# Nanobody mutations against a chromo domain-containing protein

The target is a eukaryotic chromo domain-containing protein: MAGAAVENGGEDKRAAEGGMNADESPYSEGDRVMIPLHSLIYEAKIEKSAFDSKNGWKYFVHYMGWNKKYDEWMPYASLKKFDDSVKLTKPRQQGAQQKKRKREVSDEDFENMCKISLPTLMKNKLVEEWDAITRDGKLIDLPKTKEATVGQILAQFEELVESREPWPEICSGLKGYFNKTLKTMLLYPQEREQADKLLKGKTLPSDVYGAEHLVRLFLKLPAILPYTNLNEESLVALVARLQSIVTFIKEQAATLYDEL

The starting nanobody, numbered sequentially rather than by an antibody scheme: QVQLVESGGGLVQAGGSLRLSCAASGYTSSIDYTGWYRQAPGKERELVAGIGSDDGSTYYADSVKGRFTISRDNAKNTVYLQMNSLKPEDTAVYYCAAFDLIAWFYIYWGQGTQVTVSS

Modelled complex:
């Protein structure tokens, strides 16, 4: 059997059973749809459809205004009919850097400049985590030990660079963004109940979670960064600095990662 | 879509060698990582080797380190698993898996190829 697609997003598995009739697809190619992801709602277009006897109808969607490399297969239950009255999340307009009269750069070229290279060690950890969490129902033990939390990882890195500018601001910003996005962007559905139990009250994700989840943020950032207000030089500089933090985590991996 | 076709499996005596191939076709530019899994009867699948698309760095499970070598031929969109010094415990169905990590683990699987190591 050819490979199976992995469902994406924070969807309740009970809601995913719709669209099990092979003879009738709920959506057609070319349809506009809405995709609720990470507490936001995105507009997309259906490019392809396929029926899987095990999983039902799924759709290859293009997020409107995004690079085609982000097109992905989505299960029926992850889609909603397009509704003009719903406030949609829109990516930043192509060519935002052109207002500054700088060199013209395609959206694909700009996203390549935002690419953060993950060492194969980290890619392997991501694959092992996916396998253990989604197939075997395992969870990463949380809270992490004090020395291995995101807050402490970034504090240790800041100490290594002797708090030189611009590192305090970068580390603080990354920590803040991690705290804001952990529950909405960085969790498998299987991890959500654990997060709800651990993040009650004023508990910050950066005091509970560690490298495993921080690396997921680095994986997601290239999709977001091109659509900010940053010019090309600022993005290149930020990416280089984030790359240094990735390298630090790689060098400390034996102490930062848990075994699953 | 990406399609994967494995080949190279078969029956081999202990101590022998086999080379598995995983040929990819379709929209392969999105693949970040390719791995070889194996699954023996009654056991969970195991990632035995992996290779990153960007830098070609490799990973091996401890059970195969020093005996198996993963490699890639970009011109052919093919990933290989050279398996040397085979043992009966290496008997399993071997699967190629190609990962699009940016698409949040959209994964393409091959159909698998049987490797049987006789003692």
């Amino acid at each position: 059997m050819a490979g199976a697609a992995v469902e994406n997003g924070g969807e309740d598995k009970r809601a995913a059973e719709g669209g099990m009739n092979a003879d009738e697809s709920p959506y057609s190619e070319g349809d506009r749809v809405m995709i609720p992801l990470h507490s936001l709602i995105y507009e997309a277009k259906i490019e392809k459809s396929a029926f899987d006897s095990k999983n039902g109808w799924k759709y290859f969607v293009h997020y409107m205004g995004w690079n085609k490399k982000y097109d992905e297969w989505m299960p029926y239950a992850s889609l909603k009919k397009f509704d003009d009255s719903v406030k949609l999340t829109k990516p930043r307009q192509q060519g935002a850097q052109q207002k500054k009269r700088k060199r013209e750069v395609s959206d694909e070229d700009f996203e390549n400049m935002c690419k953060i290279s993950l060492p194969t060690l980290m890619k392997n950890k991501l694959v092992e985590e996916w396998d253990a969490i989604t197939r075997d129902g395992k969870l990463i033990d949380l809270p992490k030990t004090k020395e291995a939390t995101v807050g402490q990882i970034l504090a240790q890195f800041e100490e290594l660079v002797e708090s030189r500018e611009p590192w305090p601001e970068i580390c603080s910003g990354l920590k803040g963004y991690f705290n804001k996005t952990l529950k909405t962007m960085l969790l498998y559905p299987q991890e959500r109940e654990q997060a709800d139990k651990l993040l009650k009250g004023k508990t910050l994700p950066s005091d509970v979670y560690g490298a495993e989840h921080l690396v997921r943020l680095f994986l997601k950032l290239p999709a977001i960064l091109p659509y900010t207000n940053l010019n090309e030089e600022s993005l290149v500089a930020l990416v280089a600095r984030l790359q240094s933090i990735v390298t630090f985590i790689k060098e400390q991996a034996a102490t930062l990662y848990d075994e699953l | 879509q990406v399609q994967l076709v494995e080949s190279g499996g078969g029956l081999v005596q202990a101590g022998g060698s086999l080379r598995l191939s995983c040929a990819a076709s379709g929209y392969t530019s999105s693949i970040d990582y390719t791995g070889w899994y194996r699954q023996a009867p009654g056991k969970e699948r195991e990632l035995v080797a992996g290779i990153g698309s960007d830098d070609g760095s490799t990973y091996y499970a401890d059970s195969v380190k020093g005996r198996f070598t993963i490699s890639r031929d970009n011109a052919k969109n093919t990933v290989y698993l050279q398996m040397n010094s085979l043992k009966p415990e290496d008997t399993a169905v071997y699967y190629c898996a190609a990962f699009d990590l940016i698409a949040w683990f959209y994964i393409y699987w091959g159909q698998g190829t049987q490797v049987t190591v006789s003692s």

All structures and binding effects described here are computed predictions, not laboratory measurements.

## The three CDR loops

Q: In round 1, what do G52T, D55M and F105S do together? Binder Gly52 grazes target Thr120, Asp55 hydrogen-bonds to it, and Phe105 rests against target Leu126, Val127, Trp130 and Tyr188.

A: Predicted affinity falls sharply, and no reliable pose emerges. Losing a hydrogen bond and a buried ring could both hurt, but the three effects cannot be separated.

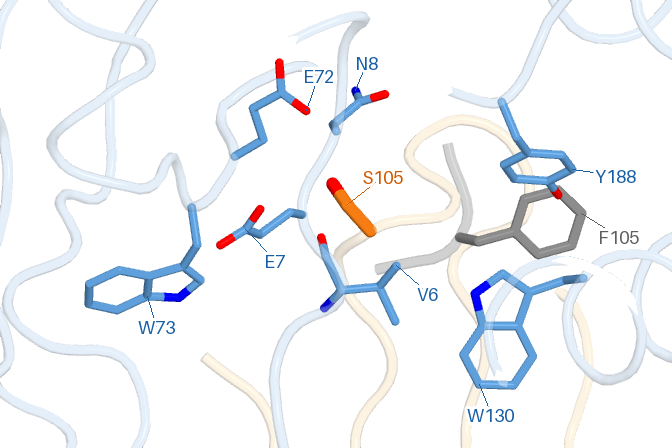
F105S overlaid on the earlier pose near target Trp130 and Tyr188, with the old side chain gray, the new one orange and target residues blue. Dashes in these pictures mark polar contacts in a single prediction; some don't hold up in repeat predictions, and the text doesn't count them.

Q: Round 2 tries A103K in CDR3, where the alanine only brushes target Glu72. How does lysine fare?

A: Predicted binding is weaker, with an uncertain pose. A nearby acid does not guarantee a salt bridge, and a flexible, charged chain may be costly to bury here.

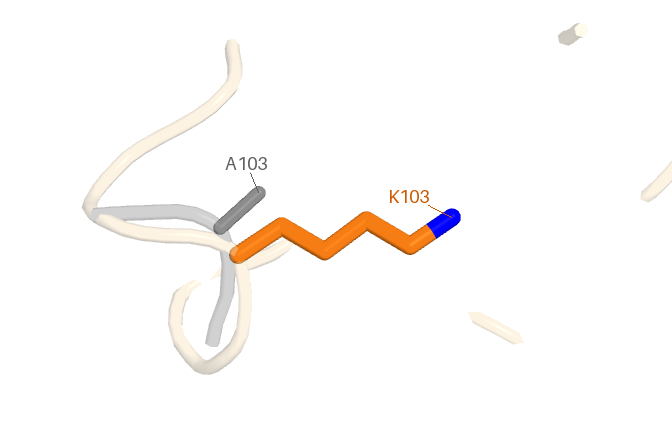
A103K, with no target residue close enough to draw.

Q: Round 3 combines Y27H, Y33F and Y59N. Binder Tyr27 has no stable contact. Tyr33 lies against target Lys123, Asn124 and Val127, hydrogen-bonding to Asn124, while Tyr59 touches Asn124 and hydrogen-bonds to target Glu128. What follows?

A: Predicted affinity drops steeply, and the binder cannot be placed with confidence. Two hydroxyls that bond to the target helix vanish at once, a plausible cause, though no single mutation can be blamed.

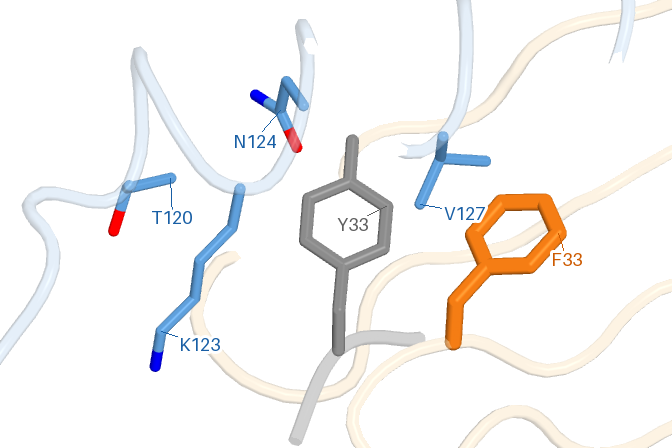
Y33F beside target Lys123, Asn124 and Val127.

Q: What does Y33V do alone in round 4, replacing the CDR1 ring that covers target Lys123, Asn124 and Val127?

A: Predicted binding is much weaker, and the pose is unresolved. Valine is hydrophobic but short and cannot make the hydrogen bond to Asn124, so the site probably needs reach, a hydroxyl or both.

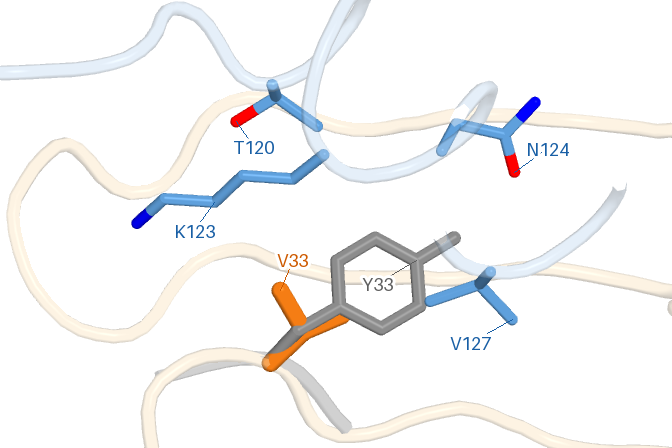
Y33V overlaid on the earlier pose, with target Lys123, Asn124 and Val127.

Q: Round 5 brings G52Q, D55G and A103I. Binder Gly52 skims target Thr120, Asp55 bonds to it, and Ala103 just reaches target Glu72. What is the result?

A: A large fall in predicted affinity, without a dependable pose. Like round 1, this enlarges position 52 and removes Asp55, so either could contribute, as could the isoleucine.

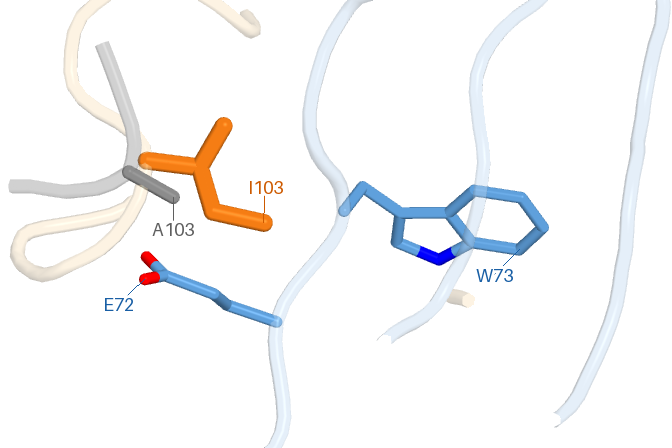
A103I near target Glu72 and Trp73.

Q: Round 6 tests G52S by itself, at the CDR2 glycine lightly touching target Thr120. What does a small side chain do?

A: Predicted binding is far weaker, and no trustworthy pose is found. Every variant replacing Gly52 has fared badly, suggesting that the loop lacks room here or needs a backbone shape that favors glycine.

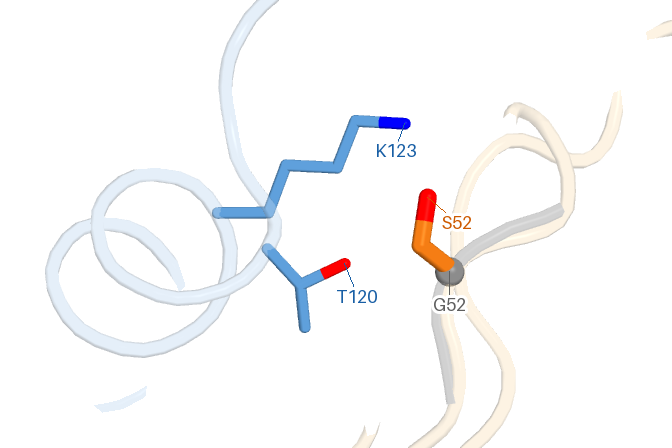
G52S overlaid on the earlier pose, beside target Thr120 and Lys123.

## CDR3 and its neighbors

Q: Binder Tyr108 makes no lasting contact with the target. What happens with Y108N in round 7?

A: Predicted affinity falls and the pose becomes uncertain. The contacts do not explain this, although the ring might support CDR3 from within the nanobody.

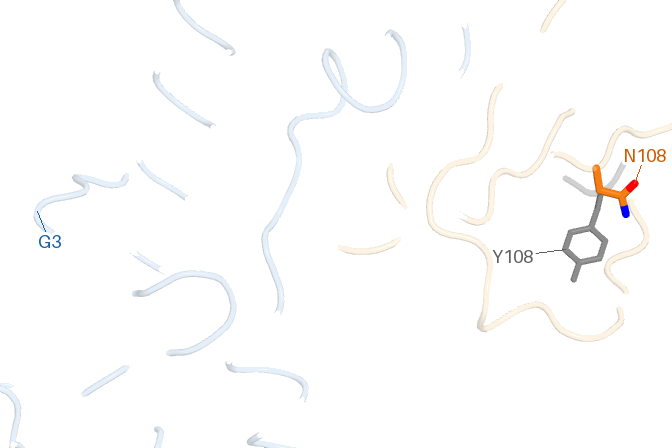
Y108N near target Gly3.

Q: Round 8 makes L101V, where the binder's leucine nestles against target Lys123 and Leu219. What changes?

A: The model predicts weaker binding and settles on no clear pose. Valine is shorter and branches closer to the backbone, so it may fail to fill the space between these two target helices.

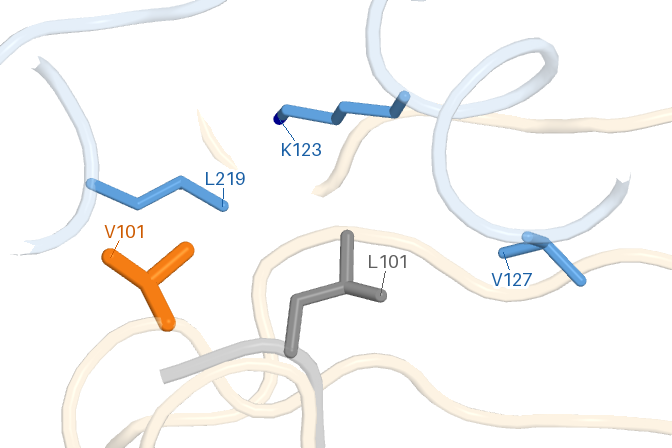
L101V among target Lys123, Val127 and Leu219.

Q: How do S57H, Y59K and F105M fare in round 9? Binder Ser57 touches target Thr120, Tyr59 engages Asn124 and Glu128, and Phe105 sits against Leu126, Val127, Trp130 and Tyr188.

A: Predicted affinity falls, again leaving the pose in doubt. Trading two flat rings for flexible chains may loosen the packing, and histidine may crowd Thr120. The starting design remains the baseline.

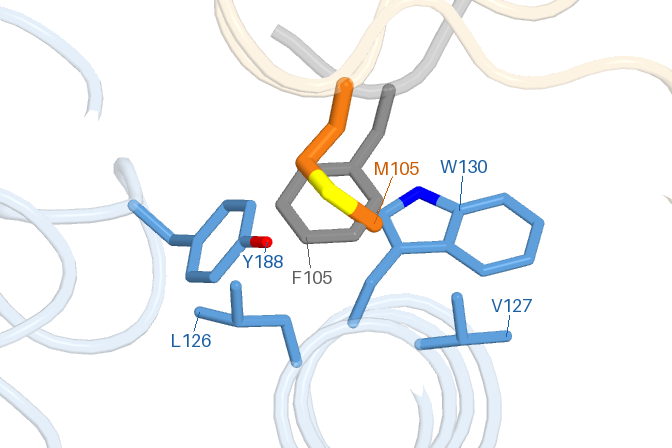
F105M with target Leu126, Val127, Trp130 and Tyr188.

## CDR2 and the middle of CDR3

Q: Round 10 introduces T58A at a CDR2 threonine in only marginal contact with target Thr120. What is the effect?

A: Predicted affinity rises greatly, and this becomes the baseline. Ala58 itself still hardly meets Thr120, but the pose shifts. The binder's Gly52 backbone now hydrogen-bonds to Thr120, Ser53 bonds to target Lys123, and Asp54 rests on target Ser117. Binder Ser57 and Trp109 lose their packing against Thr120 and target Gly3, respectively. The benefit seems indirect: removing a branched side chain may let CDR2 settle more closely.

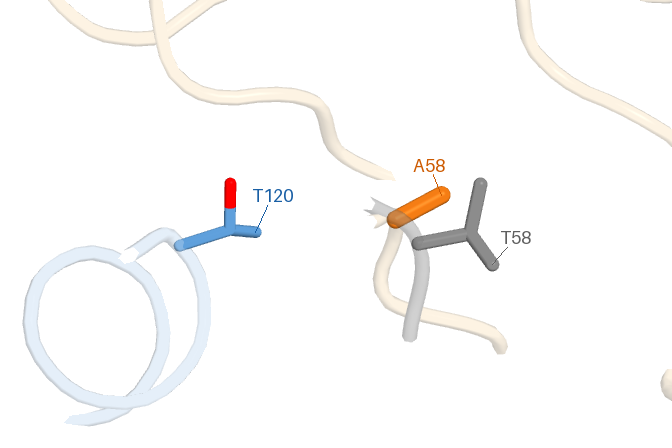
T58A beside target Thr120.

Q: With Ala58 in place, round 11 tries W104F. The binder's tryptophan lies against target Tyr188, Arg216 and Lys220. How does the smaller ring compare?

A: Predicted binding is weaker, so the tryptophan stays. Phenylalanine keeps all three partners and adds target Leu187, so the contacts alone do not account for the loss. The broader indole may better cover the long arginine and lysine chains.

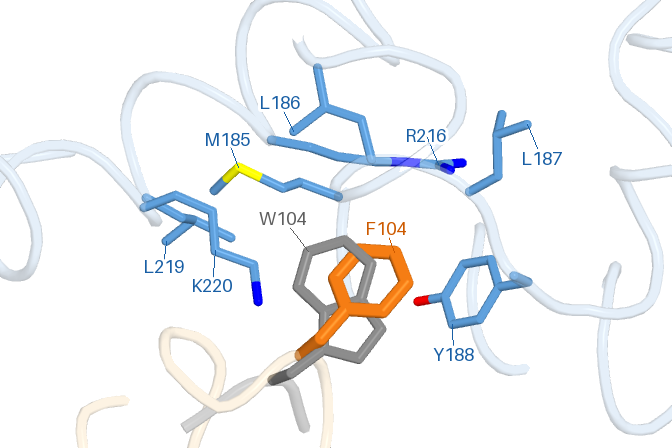
W104F among target Leu187, Tyr188, Arg216 and Lys220.

Q: Binder Ser57 now hydrogen-bonds to target Thr120 through its backbone. What does S57G do in round 12?

A: Predicted binding is stronger, and Gly57 joins Ala58 in the baseline. The same hydrogen bond persists and no new contact explains the gain. Glycine may let the loop make that bond with less strain.

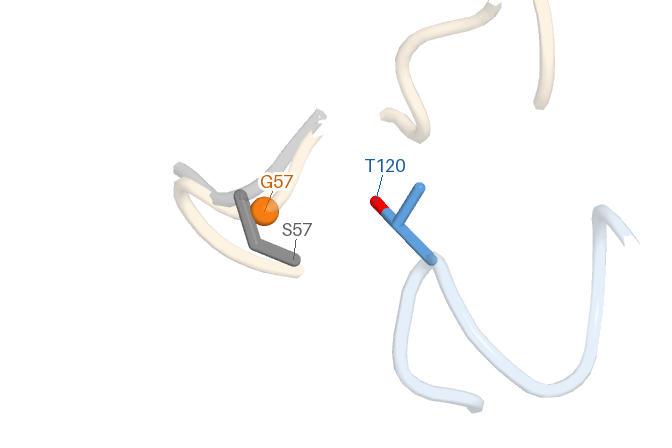
S57G beside target Thr120.

## The aromatic and hydrophobic contacts

Q: Round 13 combines Y59W, L101F and A103Y. Binder Tyr59 contacts target Asn124 and Glu128, Leu101 meets Lys123 and Leu219, and Ala103 has no consistent partner. What comes of three larger side chains?

A: Predicted affinity rises, and all three enter the baseline. Trp59 packs against and hydrogen-bonds to target Asn124, giving up Glu128. Phe101 keeps the leucine's partners and adds target Leu126 and Val127. Tyr103 reaches target Trp66, Tyr70, Glu111, Pro222 and Ala223, hydrogen-bonding to Glu111 and the Asn67 backbone.

The pose also moves. Binder Gln1 bonds to the target's Asp71 backbone and Asp100 to its Tyr70. Binder Asp32 takes over from Asp54 in the salt bridge to target Lys115, and Phe105 leaves target Leu126. The rings probably fill vacant space, with tyrosine suiting a mixed polar and nonpolar pocket that lysine may not. No mutation can be credited individually.

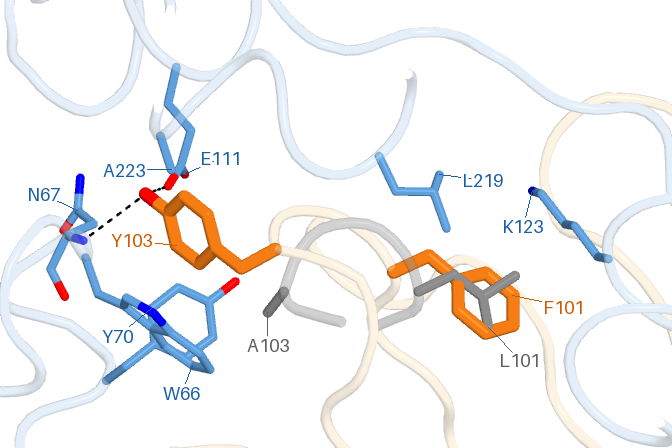
A103Y and L101F, with the old binder overlaid on the new pose, near target Trp66, Tyr70, Glu111, Lys123 and Leu219.

Q: Binder Ile102 sits against target Tyr70, Glu111 and Pro222. What does I102T bring in round 14?

A: Predicted affinity is about the same, and the baseline keeps isoleucine. Threonine only grazes target Tyr70, Glu111 and Lys115. Binder Phe105 regains target Leu126, while Gln1 loses its bond to Asp71 and Tyr103 its contact with Pro222. These changes may offset one another, or the isoleucine's packing may matter little.

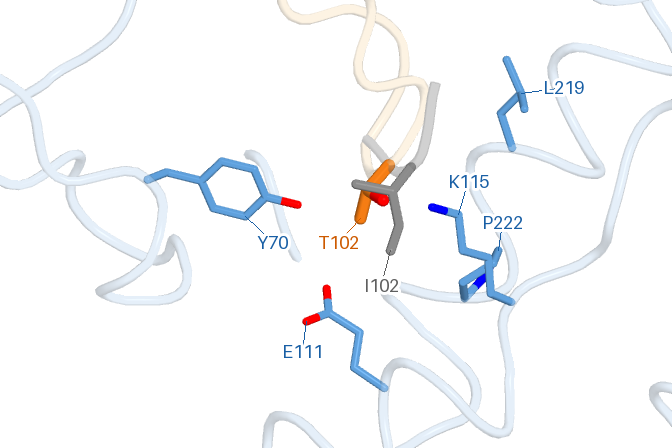
I102T near target Tyr70, Glu111, Lys115 and Pro222.

Q: Round 15 tests Y106H. The binder's tyrosine touches target Leu37, His38 and Trp66 and hydrogen-bonds to Glu72. How does histidine do?

A: Predicted binding is essentially unchanged, and the mutation is not kept. Histidine retains only Leu37, which suggests that the other contacts add little net benefit.

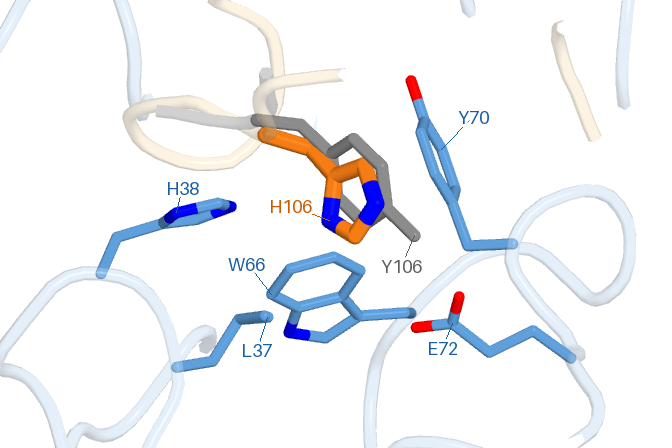
Y106H with target Leu37, His38, Trp66 and Glu72.

Q: What about Y106I in round 16, replacing that same tyrosine beside target Leu37, His38, Trp66 and Glu72?

A: Predicted affinity holds roughly level, leaving the baseline as it is. Isoleucine rests on target Trp66 and Tyr70. Elsewhere, binder Glu44 gains a salt bridge to target Arg135 but also approaches the like-charged Asp136. Position 106 appears to need neither a ring nor the bond to Glu72.

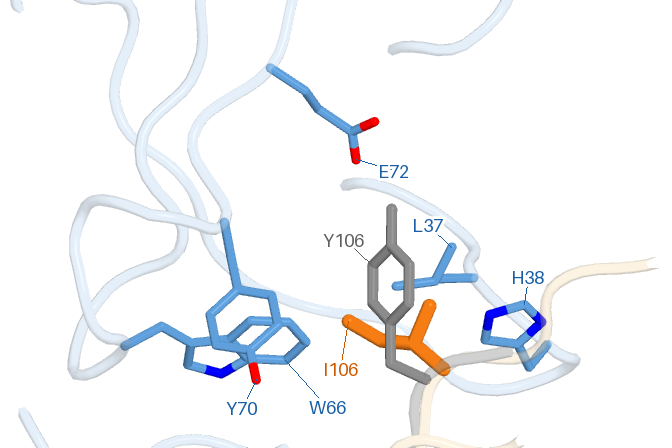
Y106I with target Leu37, Trp66, Tyr70 and Glu72.

## The whole interface

The best design is the one from round 13, carrying S57G, T58A, Y59W, L101F and A103Y. Its interface is confidently modelled, and its predicted binding is far stronger than the starting nanobody's.

Its sequence is: QVQLVESGGGLVQAGGSLRLSCAASGYTSSIDYTGWYRQAPGKERELVAGIGSDDGGAWYADSVKGRFTISRDNAKNTVYLQMNSLKPEDTAVYYCAAFDFIYWFYIYWGQGTQVTVSS

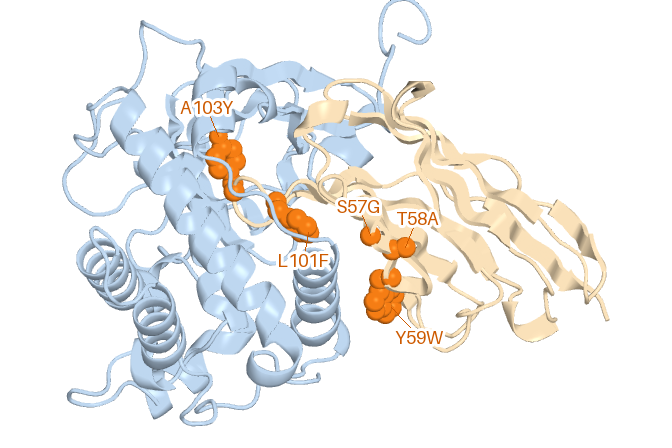
The final complex, with the target pale blue, the binder pale orange and side chains that differ from the start as orange spheres.

Around target Thr120, the predictions favor a compact CDR2, with glycine at binder positions 52 and 57 and alanine at 58. Binder Asp55 hydrogen-bonds to Thr120, while Asp32 and Asp54 pair with target Lys115 and Lys123, though none of these acids is tested alone.

Along the target helix from Lys123 to Trp130, the favored design presents aromatic rings: Tyr33 and Trp59, which also hydrogen-bond to Asn124, and Phe99, Phe101 and Phe105. Binder Trp104 covers target Tyr188, Arg216 and Lys220, and Tyr103 fills the pocket by target Trp66, Tyr70 and Glu111. The support for Trp59, Phe101 and Tyr103 applies to them as a set.

The predictions argue against enlarging binder position 52, shrinking 33, 101 or 104, and placing lysine at 103 or asparagine at 108. Positions 102 and 106 tolerate the substitutions tried and look like the safest places to vary.